# A minibinder for the helical face of adenylyl-sulfate kinase

The binder covers a largely helical surface of adenylyl-sulfate kinase from Gemmatimonadota. Leucines and valines form a nonpolar patch there, bordered by a strand, loops and several charged or polar side chains.

Target sequence: MPQPELIADDRITQAHGFTLWFTGLSGSGKSTLAAAVSAELRGRGVPVEVLDGDEVRQNLSKGLGFSREDRDTNIRRIGYVAKLLTRNGVAVISAAISPYRAIRDEVREDIGAFMEVYVKASLDECIRRDTKGLYRRALAGEIPQFTGVSDPYEEPVSPELVIDTEREQVAESAARVIDRLLELGHLRSPGDA

Starting binder: MTEEEIEEDVFRFIAKILLKWIVKGDRKGRRKFIRDAREIHREKGQLEVFEEVRRQYLSPEEE

Predicted starting complex, target first:
Amino acid sequence: MPQPELIADDRITQAHGFTLWFTGLSGSGKSTLAAAVSAELRGRGVPVEVLDGDEVRQNLSKGLGFSREDRDTNIRRIGYVAKLLTRNGVAVISAAISPYRAIRDEVREDIGAFMEVYVKASLDECIRRDTKGLYRRALAGEIPQFTGVSDPYEEPVSPELVIDTEREQVAESAARVIDRLLELGHLRSPGDA
Amino acid sequence: MTEEEIEEDVFRFIAKILLKWIVKGDRKGRRKFIRDAREIHREKGQLEVFEEVRRQYLSPEEE
Repeated sequence: MPQPELIADDRITQAHGFTLWFTGLSGSGKSTLAAAVSAELRGRGVPVEVLDGDEVRQNLSKGLGFSREDRDTNIRRIGYVAKLLTRNGVAVISAAISPYRAIRDEVREDIGAFMEVYVKASLDECIRRDTKGLYRRALAGEIPQFTGVSDPYEEPVSPELVIDTEREQVAESAARVIDRLLELGHLRSPGDA
Repeated sequence: MTEEEIEEDVFRFIAKILLKWIVKGDRKGRRKFIRDAREIHREKGQLEVFEEVRRQYLSPEEE
């Protein structure tokens, strides 16, 4: 039998399924923040699916290049999965760059229970970090249509949260994401509605 | 791969993600989730792909 205080210590619970959508440049810190938030939610017993990582990206981007049309198709595929999981009680985390505003707004509308987090870092800082070596290759002309270099990134107009990874530590940022999920009613404290 | 084959692979992968969660629900929850998943796959012409994957995850009695 679990201890009564452990039951009370699960003060934050999931109110319903929801999609947490991180957007931002490559190297901005999206995947790191996604992992930290995922760990926090799972530690509280929230069912979490993370639509990020090599396997997921390879399968959901299969057959696609880097045209705007292909990038939109990739985001719609992620959106289909997120919609169904959200509707059926799963917390979904997406960390795709998702550079175009219109398609992000389309999937937001389709999903409904949706929180957009702009994971912000300047292009110069992302280039300096170059965590995967991709900026070096893009600046050398070896990667066409690279977001932030030879293809645009369209900042969200009204994200539910902006995280500046140049000014915040990941633990602080994860806490802010959790707080915002509570404010929006996607998570619930005991005694709240 | 043809475009048709690519699309089938994509929706097969999507079905696998969904069914991972579907099998964890109770009977009522599974029925709802399967109905939702069928609807989306049907709209994309991928209903049989979903059914092939579903049969790997659920017996007829578990639906």

All structures and binding outcomes here are computed, not measured. Each variant modifies the working design, meaning the best so far, and its substitutions are kept only where stated. Residues belong to the binder unless marked as the target's.

## Helix 1 and its neighbors

How is binding affected by Val10 to His, Phe13 to Tyr, Trp21 to Met and Asp36 to Glu?

Result: Very negatively, the prediction says. Trp21 originally covers target Pro47, Val48, Glu49, Leu85 and Val90 and hydrogen-bonds to that glutamate. Methionine lacks both the broad ring and its donor, a plausible cost, but the variant has no reliable structure to confirm it.

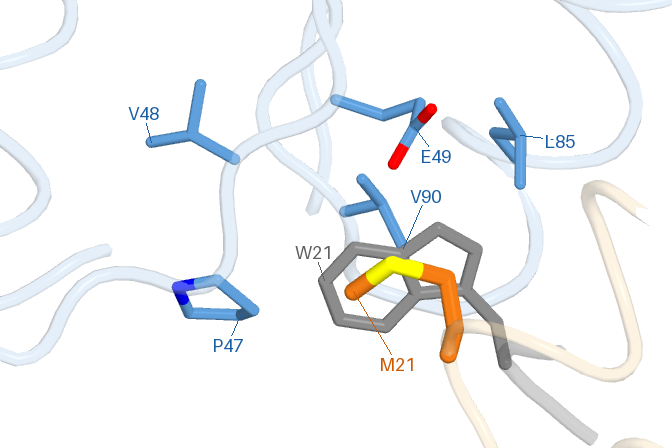
Trp21 to Met near target Pro47, Glu49 and Leu85, with the old side chain gray, the new orange and target residues blue. In every panel, a dashed line is a polar contact in that particular model; the discussion ignores those that don't recur across predictions.

What word describes the binding consequence of Phe13 to Thr, Lys20 to Arg, Asp36 to Asn and Lys44 to Arg?

Result: Decline, predicted to be steep. Phe13 lies against target Glu55, Val56, Asn59 and Leu60, which a small threonine probably cannot cover. The variant's placement is uncertain, so blame cannot be assigned.

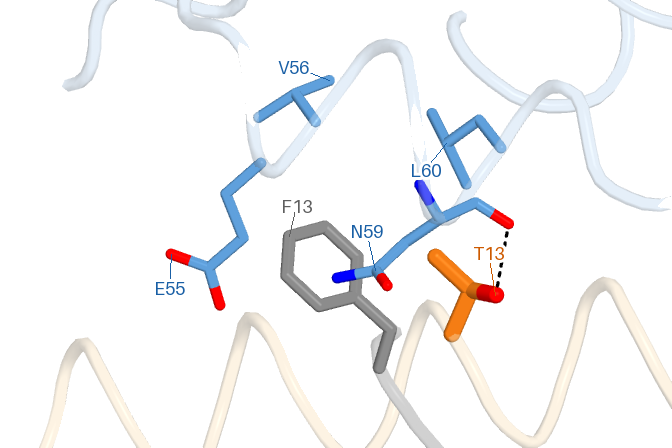
Phe13 to Thr beside target Glu55, Val56, Asn59 and Leu60.

Would Glu8 to Gln, Phe13 to Tyr, Ile14 to Met and Leu19 to Met disrupt binding?

Result: No, they enhance predicted binding, and all four enter the working design. Met14 keeps isoleucine's contacts with target Leu60 and Val81 and also reaches target Arg77. Tyr13 gives up target Glu55, Ile17 loses target Val81, and positions 8 and 19 make no lasting contact. Methionine's flexible reach may explain the gain, though it is not tested alone.

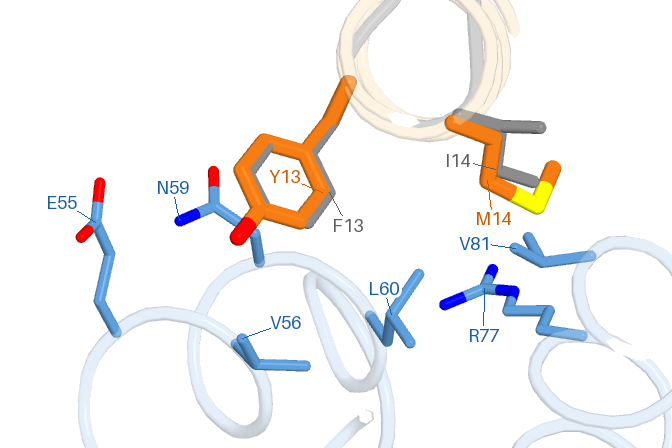
Phe13 to Tyr and Ile14 to Met near target Val56, Leu60, Arg77 and Val81.

## The nonpolar patch and its polar rim

What's the binding verdict on Ile17 to Thr and Asp36 to Ala?

Result: Unfavorable, with much weaker predicted binding. Thr17 still meets target Glu49, but Ala36 forfeits a salt bridge to target Arg87 and a hydrogen bond to target Asn88. Lys32 also loses its bonds to those residues, suggesting that this polar network works as a unit.

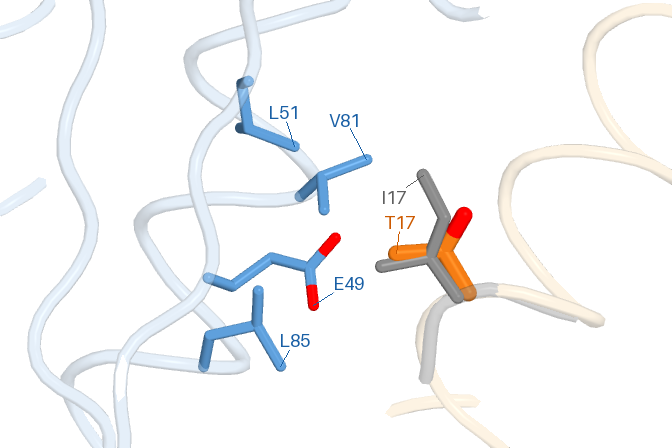
Ile17 to Thr among target Glu49, Leu51, Val81 and Leu85.

How do Lys24 to His and Phe33 to Leu affect binding?

Result: Negatively, by a wide computed margin. Lys24 only grazes the target, so Phe33 seems the likelier cause. Leucine retains target Leu84 and Asn88 but misses target Leu85, which the larger ring reaches.

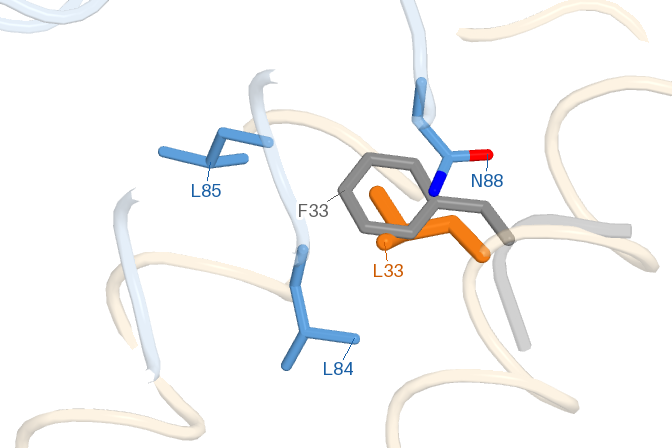
Phe33 to Leu beside target Leu84, Leu85 and Asn88.

What follows from Val10 to Ile, Tyr13 to Ser, Lys24 to Arg and Asp36 to Phe?

Result: Decline, a large one in predicted binding. No dependable complex emerges. By chemistry alone, Ser13 removes the ring over target Val56 and Leu60, while Phe36 cannot reproduce aspartate's bonds to target Arg87 and Asn88.

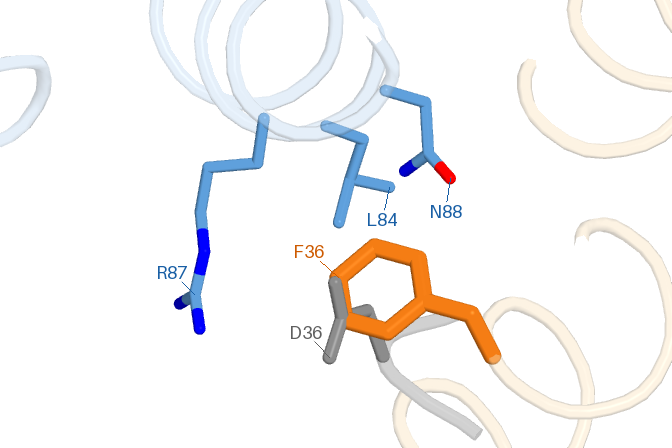
Asp36 to Phe near target Leu84, Arg87 and Asn88.

Would Val10 to Ser and Trp21 to Phe disrupt binding?

Result: Yes, modelled binding is badly disrupted. Phe21 covers the same residues as tryptophan but cannot hydrogen-bond to target Glu49. Ser10 leaves target Arg77 and bonds to the backbone of target Leu60, while Ile6, Tyr13 and Met14 each lose some packing. Either substitution could be responsible.

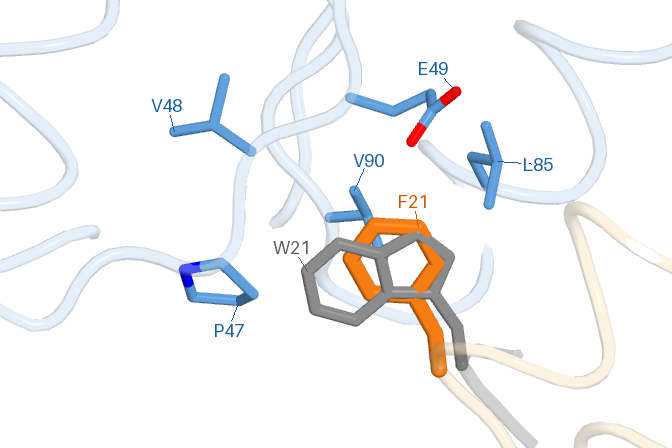
Trp21 to Phe near target Pro47, Val48, Glu49 and Val90.

What's the verdict on Lys32 to Ala and Asp36 to Val?

Result: Unfavorable, as binding is expected to be far weaker. Lys32 normally hydrogen-bonds to target Asn88 and the backbone of target Arg87, and Asp36 engages the same pair. The nonpolar replacements cannot supply these bonds, which likely explains the drop. Phe33 and Lys44 lose contacts too.

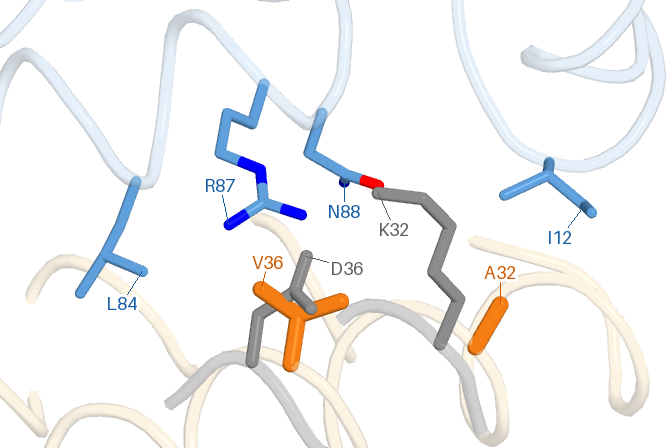
Lys32 to Ala and Asp36 to Val near target Leu84, Arg87 and Asn88.

How is binding affected by Leu18 to Met and Phe33 to Ser?

Result: Negatively, in the prediction. Both positions lose target Leu85. Ser33 hydrogen-bonds to target Asn88, but Lys32 and Asp36 stop doing so. New packing, including Met18 against target Val81, apparently fails to compensate.

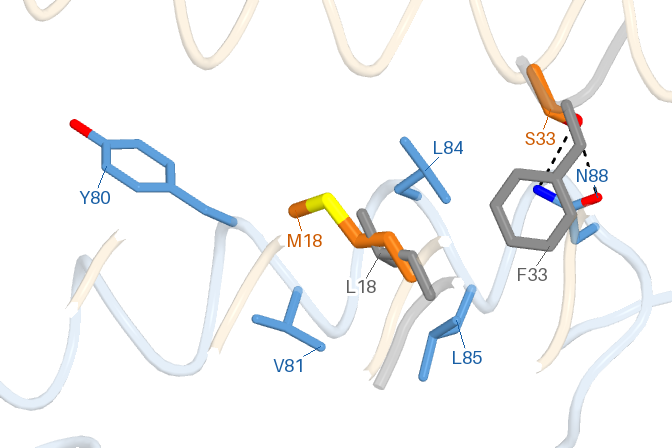
Leu18 to Met and Phe33 to Ser near target Val81, Leu84, Leu85 and Asn88.

## The binder's loop and flanking helices

Which word sums up Gly25 to Met and Ile40 to Phe?

Result: Improvement in predicted binding, so both join the working design. Phe40 keeps isoleucine's contact with target Leu84 and adds target Tyr80, while Ile17 regains target Val81. Met25 only brushes target Asn88 and Val90. The broader aromatic surface at 40 is therefore the likelier contributor, although the effects are not separated.

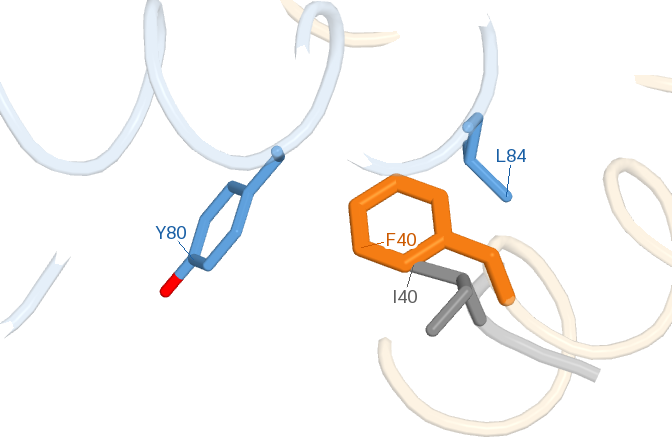
Ile40 to Phe beside target Tyr80 and Leu84.

Would Tyr13 to Trp and Leu18 to Pro disrupt binding?

Result: Yes, computed binding weakens. Trp13 trades target Val56 for target Glu55. Pro18 scarcely reaches target Leu84 and Leu85, where leucine rests. Proline also lacks the backbone hydrogen-bond donor that a helix uses, so it may distort helix 1.

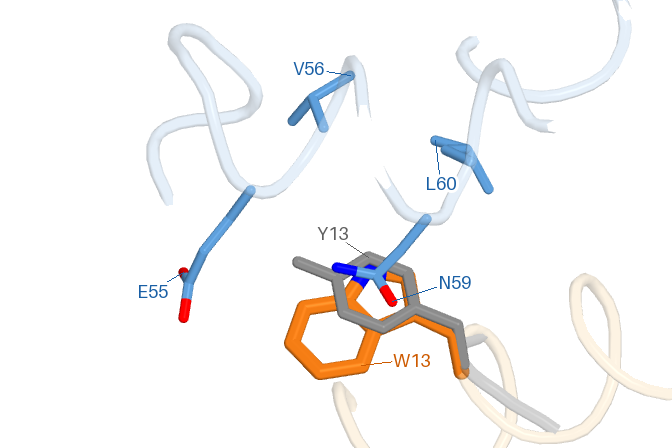
Tyr13 to Trp near target Glu55, Val56, Asn59 and Leu60.

What's the binding verdict on Tyr13 to Phe and Asp26 to Phe?

Result: Indifferent, with no real predicted change, so the working design stands. Phe13 keeps tyrosine's contacts and adds target Glu55, while position 26 has no stable contact either way. The tyrosine hydroxyl appears dispensable.

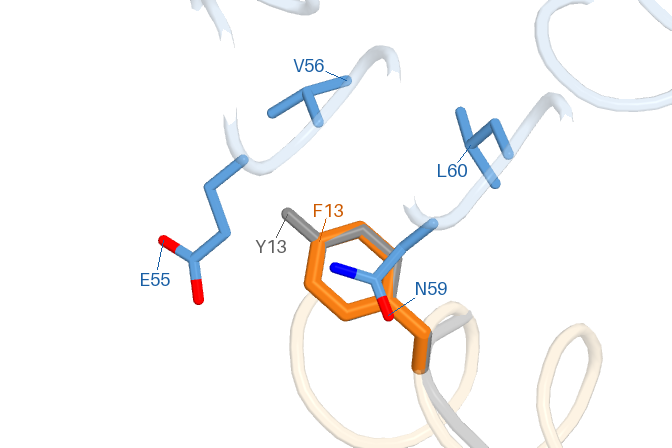
Tyr13 to Phe beside target Glu55, Val56, Asn59 and Leu60.

## The start of helix 1 and the wider interface

How does binding respond to Ile6 to Ala, Tyr13 to Phe, Lys32 to Pro and Phe33 to Tyr?

Result: Very negatively, as modelled. Phe13 seems tolerated in the previous variant, which points to the other substitutions. Ala6 loses target Gly63, and Tyr33 loses target Leu85. Pro32 drops lysine's hydrogen bonds and may strain helix 2, where Asp36 no longer bonds to target Asn88.

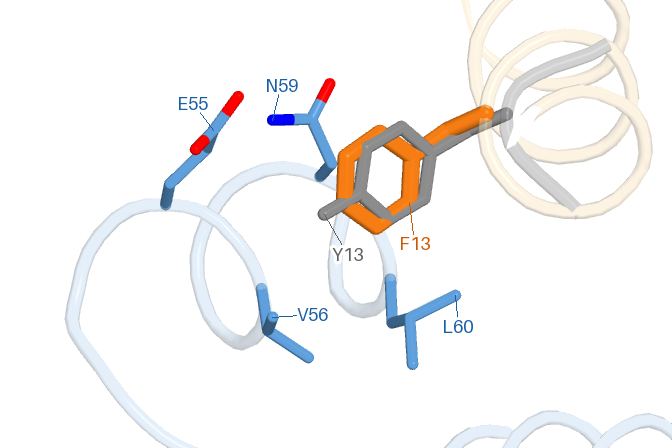
Tyr13 to Phe with target Glu55, Val56, Asn59 and Leu60.

What verdict fits Ile6 to Leu, Asp9 to Ile, Leu18 to Glu and Lys32 to Glu?

Result: Decline, in predicted binding. Leu6 slips off target Gly63, Ile9 cannot keep the salt bridge to target Lys62, and Glu32 loses the bonds to target Arg87 and Asn88. Glu18 brings charge to the nonpolar patch and loses target Leu85. Each could contribute.

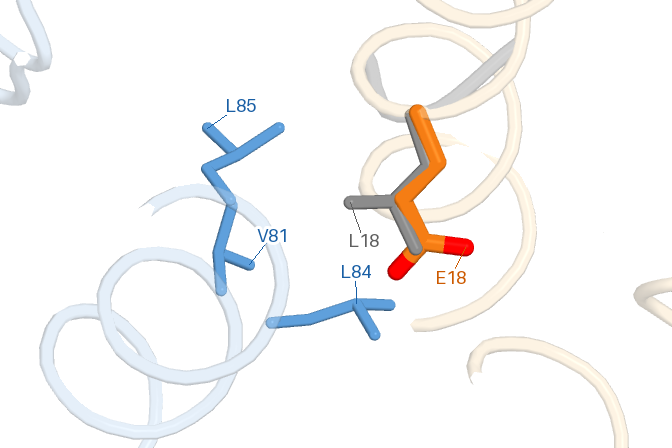
Leu18 to Glu near target Val81, Leu84 and Leu85.

Would Tyr13 to Phe, Met14 to Ile, Met25 to Pro and Phe40 to Leu disrupt binding?

Result: Yes, severely, according to the prediction. Ile14 falls short of target Arg77, Ile17 loses target Val81, and Pro25 gives up a faint contact. Leu40 still meets target Tyr80 and Leu84. These modest changes do not fully explain so large a drop.

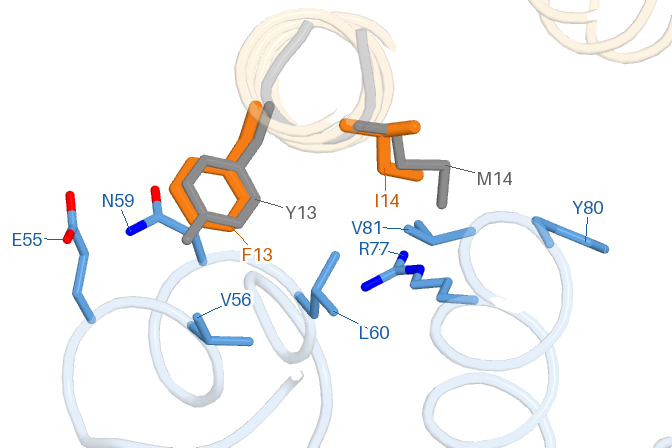
Tyr13 to Phe and Met14 to Ile near target Val56, Leu60, Arg77 and Val81.

What's the verdict on Ile6 to Met, Asp9 to Arg, Asp26 to Tyr and Phe33 to Glu?

Result: Unfavorable, with far weaker predicted binding. The binder cannot be placed reliably, so the reasons are inferred. Arg9 may repel target Lys62, which aspartate attracts, and Glu33 would put charge where a ring covers target Leu84 and Leu85.

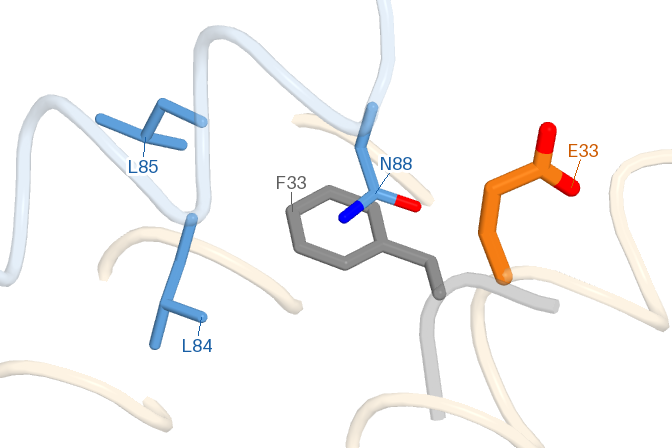
Phe33 to Glu beside target Leu84, Leu85 and Asn88.

## The whole interface

The best design carries Glu8 to Gln, Phe13 to Tyr, Ile14 to Met, Leu19 to Met, Gly25 to Met and Ile40 to Phe. It is predicted to bind far better than the start, and its interface is modelled with confidence.

Final binder: MTEEEIEQDVFRYMAKILMKWIVKMDRKGRRKFIRDAREFHREKGQLEVFEEVRRQYLSPEEE

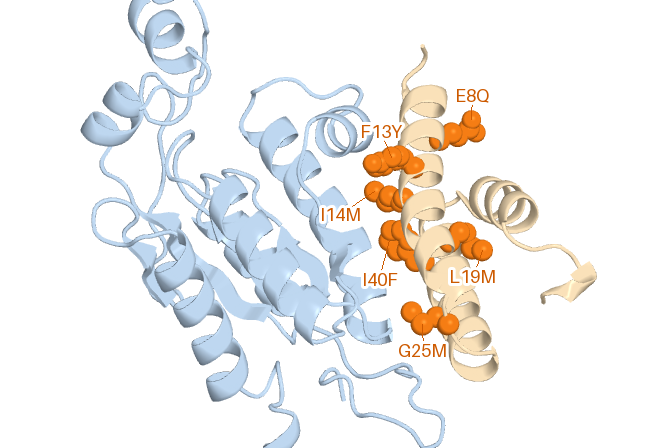
The final complex, with the target pale blue, the binder pale orange and side chains that differ from the start as orange spheres.

Along helix 1, the predictions favor tyrosine or phenylalanine at 13 over target Val56 and Leu60, methionine at 14 reaching target Arg77, and leucine at 18 against target Leu84 and Leu85. At either side, they favor Asp9 opposite target Lys62 and Trp21 donating a hydrogen bond to target Glu49.

Along helix 2, they favor phenylalanines at 33 and 40, spanning target Tyr80, Leu84 and Leu85, with Lys32 and Asp36 bonding to target Arg87 and Asn88.

Because every variant combines substitutions, these preferences remain inferences. The predictions weigh against shrinking the aromatic side chains, adding charge to the nonpolar patch, stripping the polar bonds at 32 and 36, or putting proline in either helix.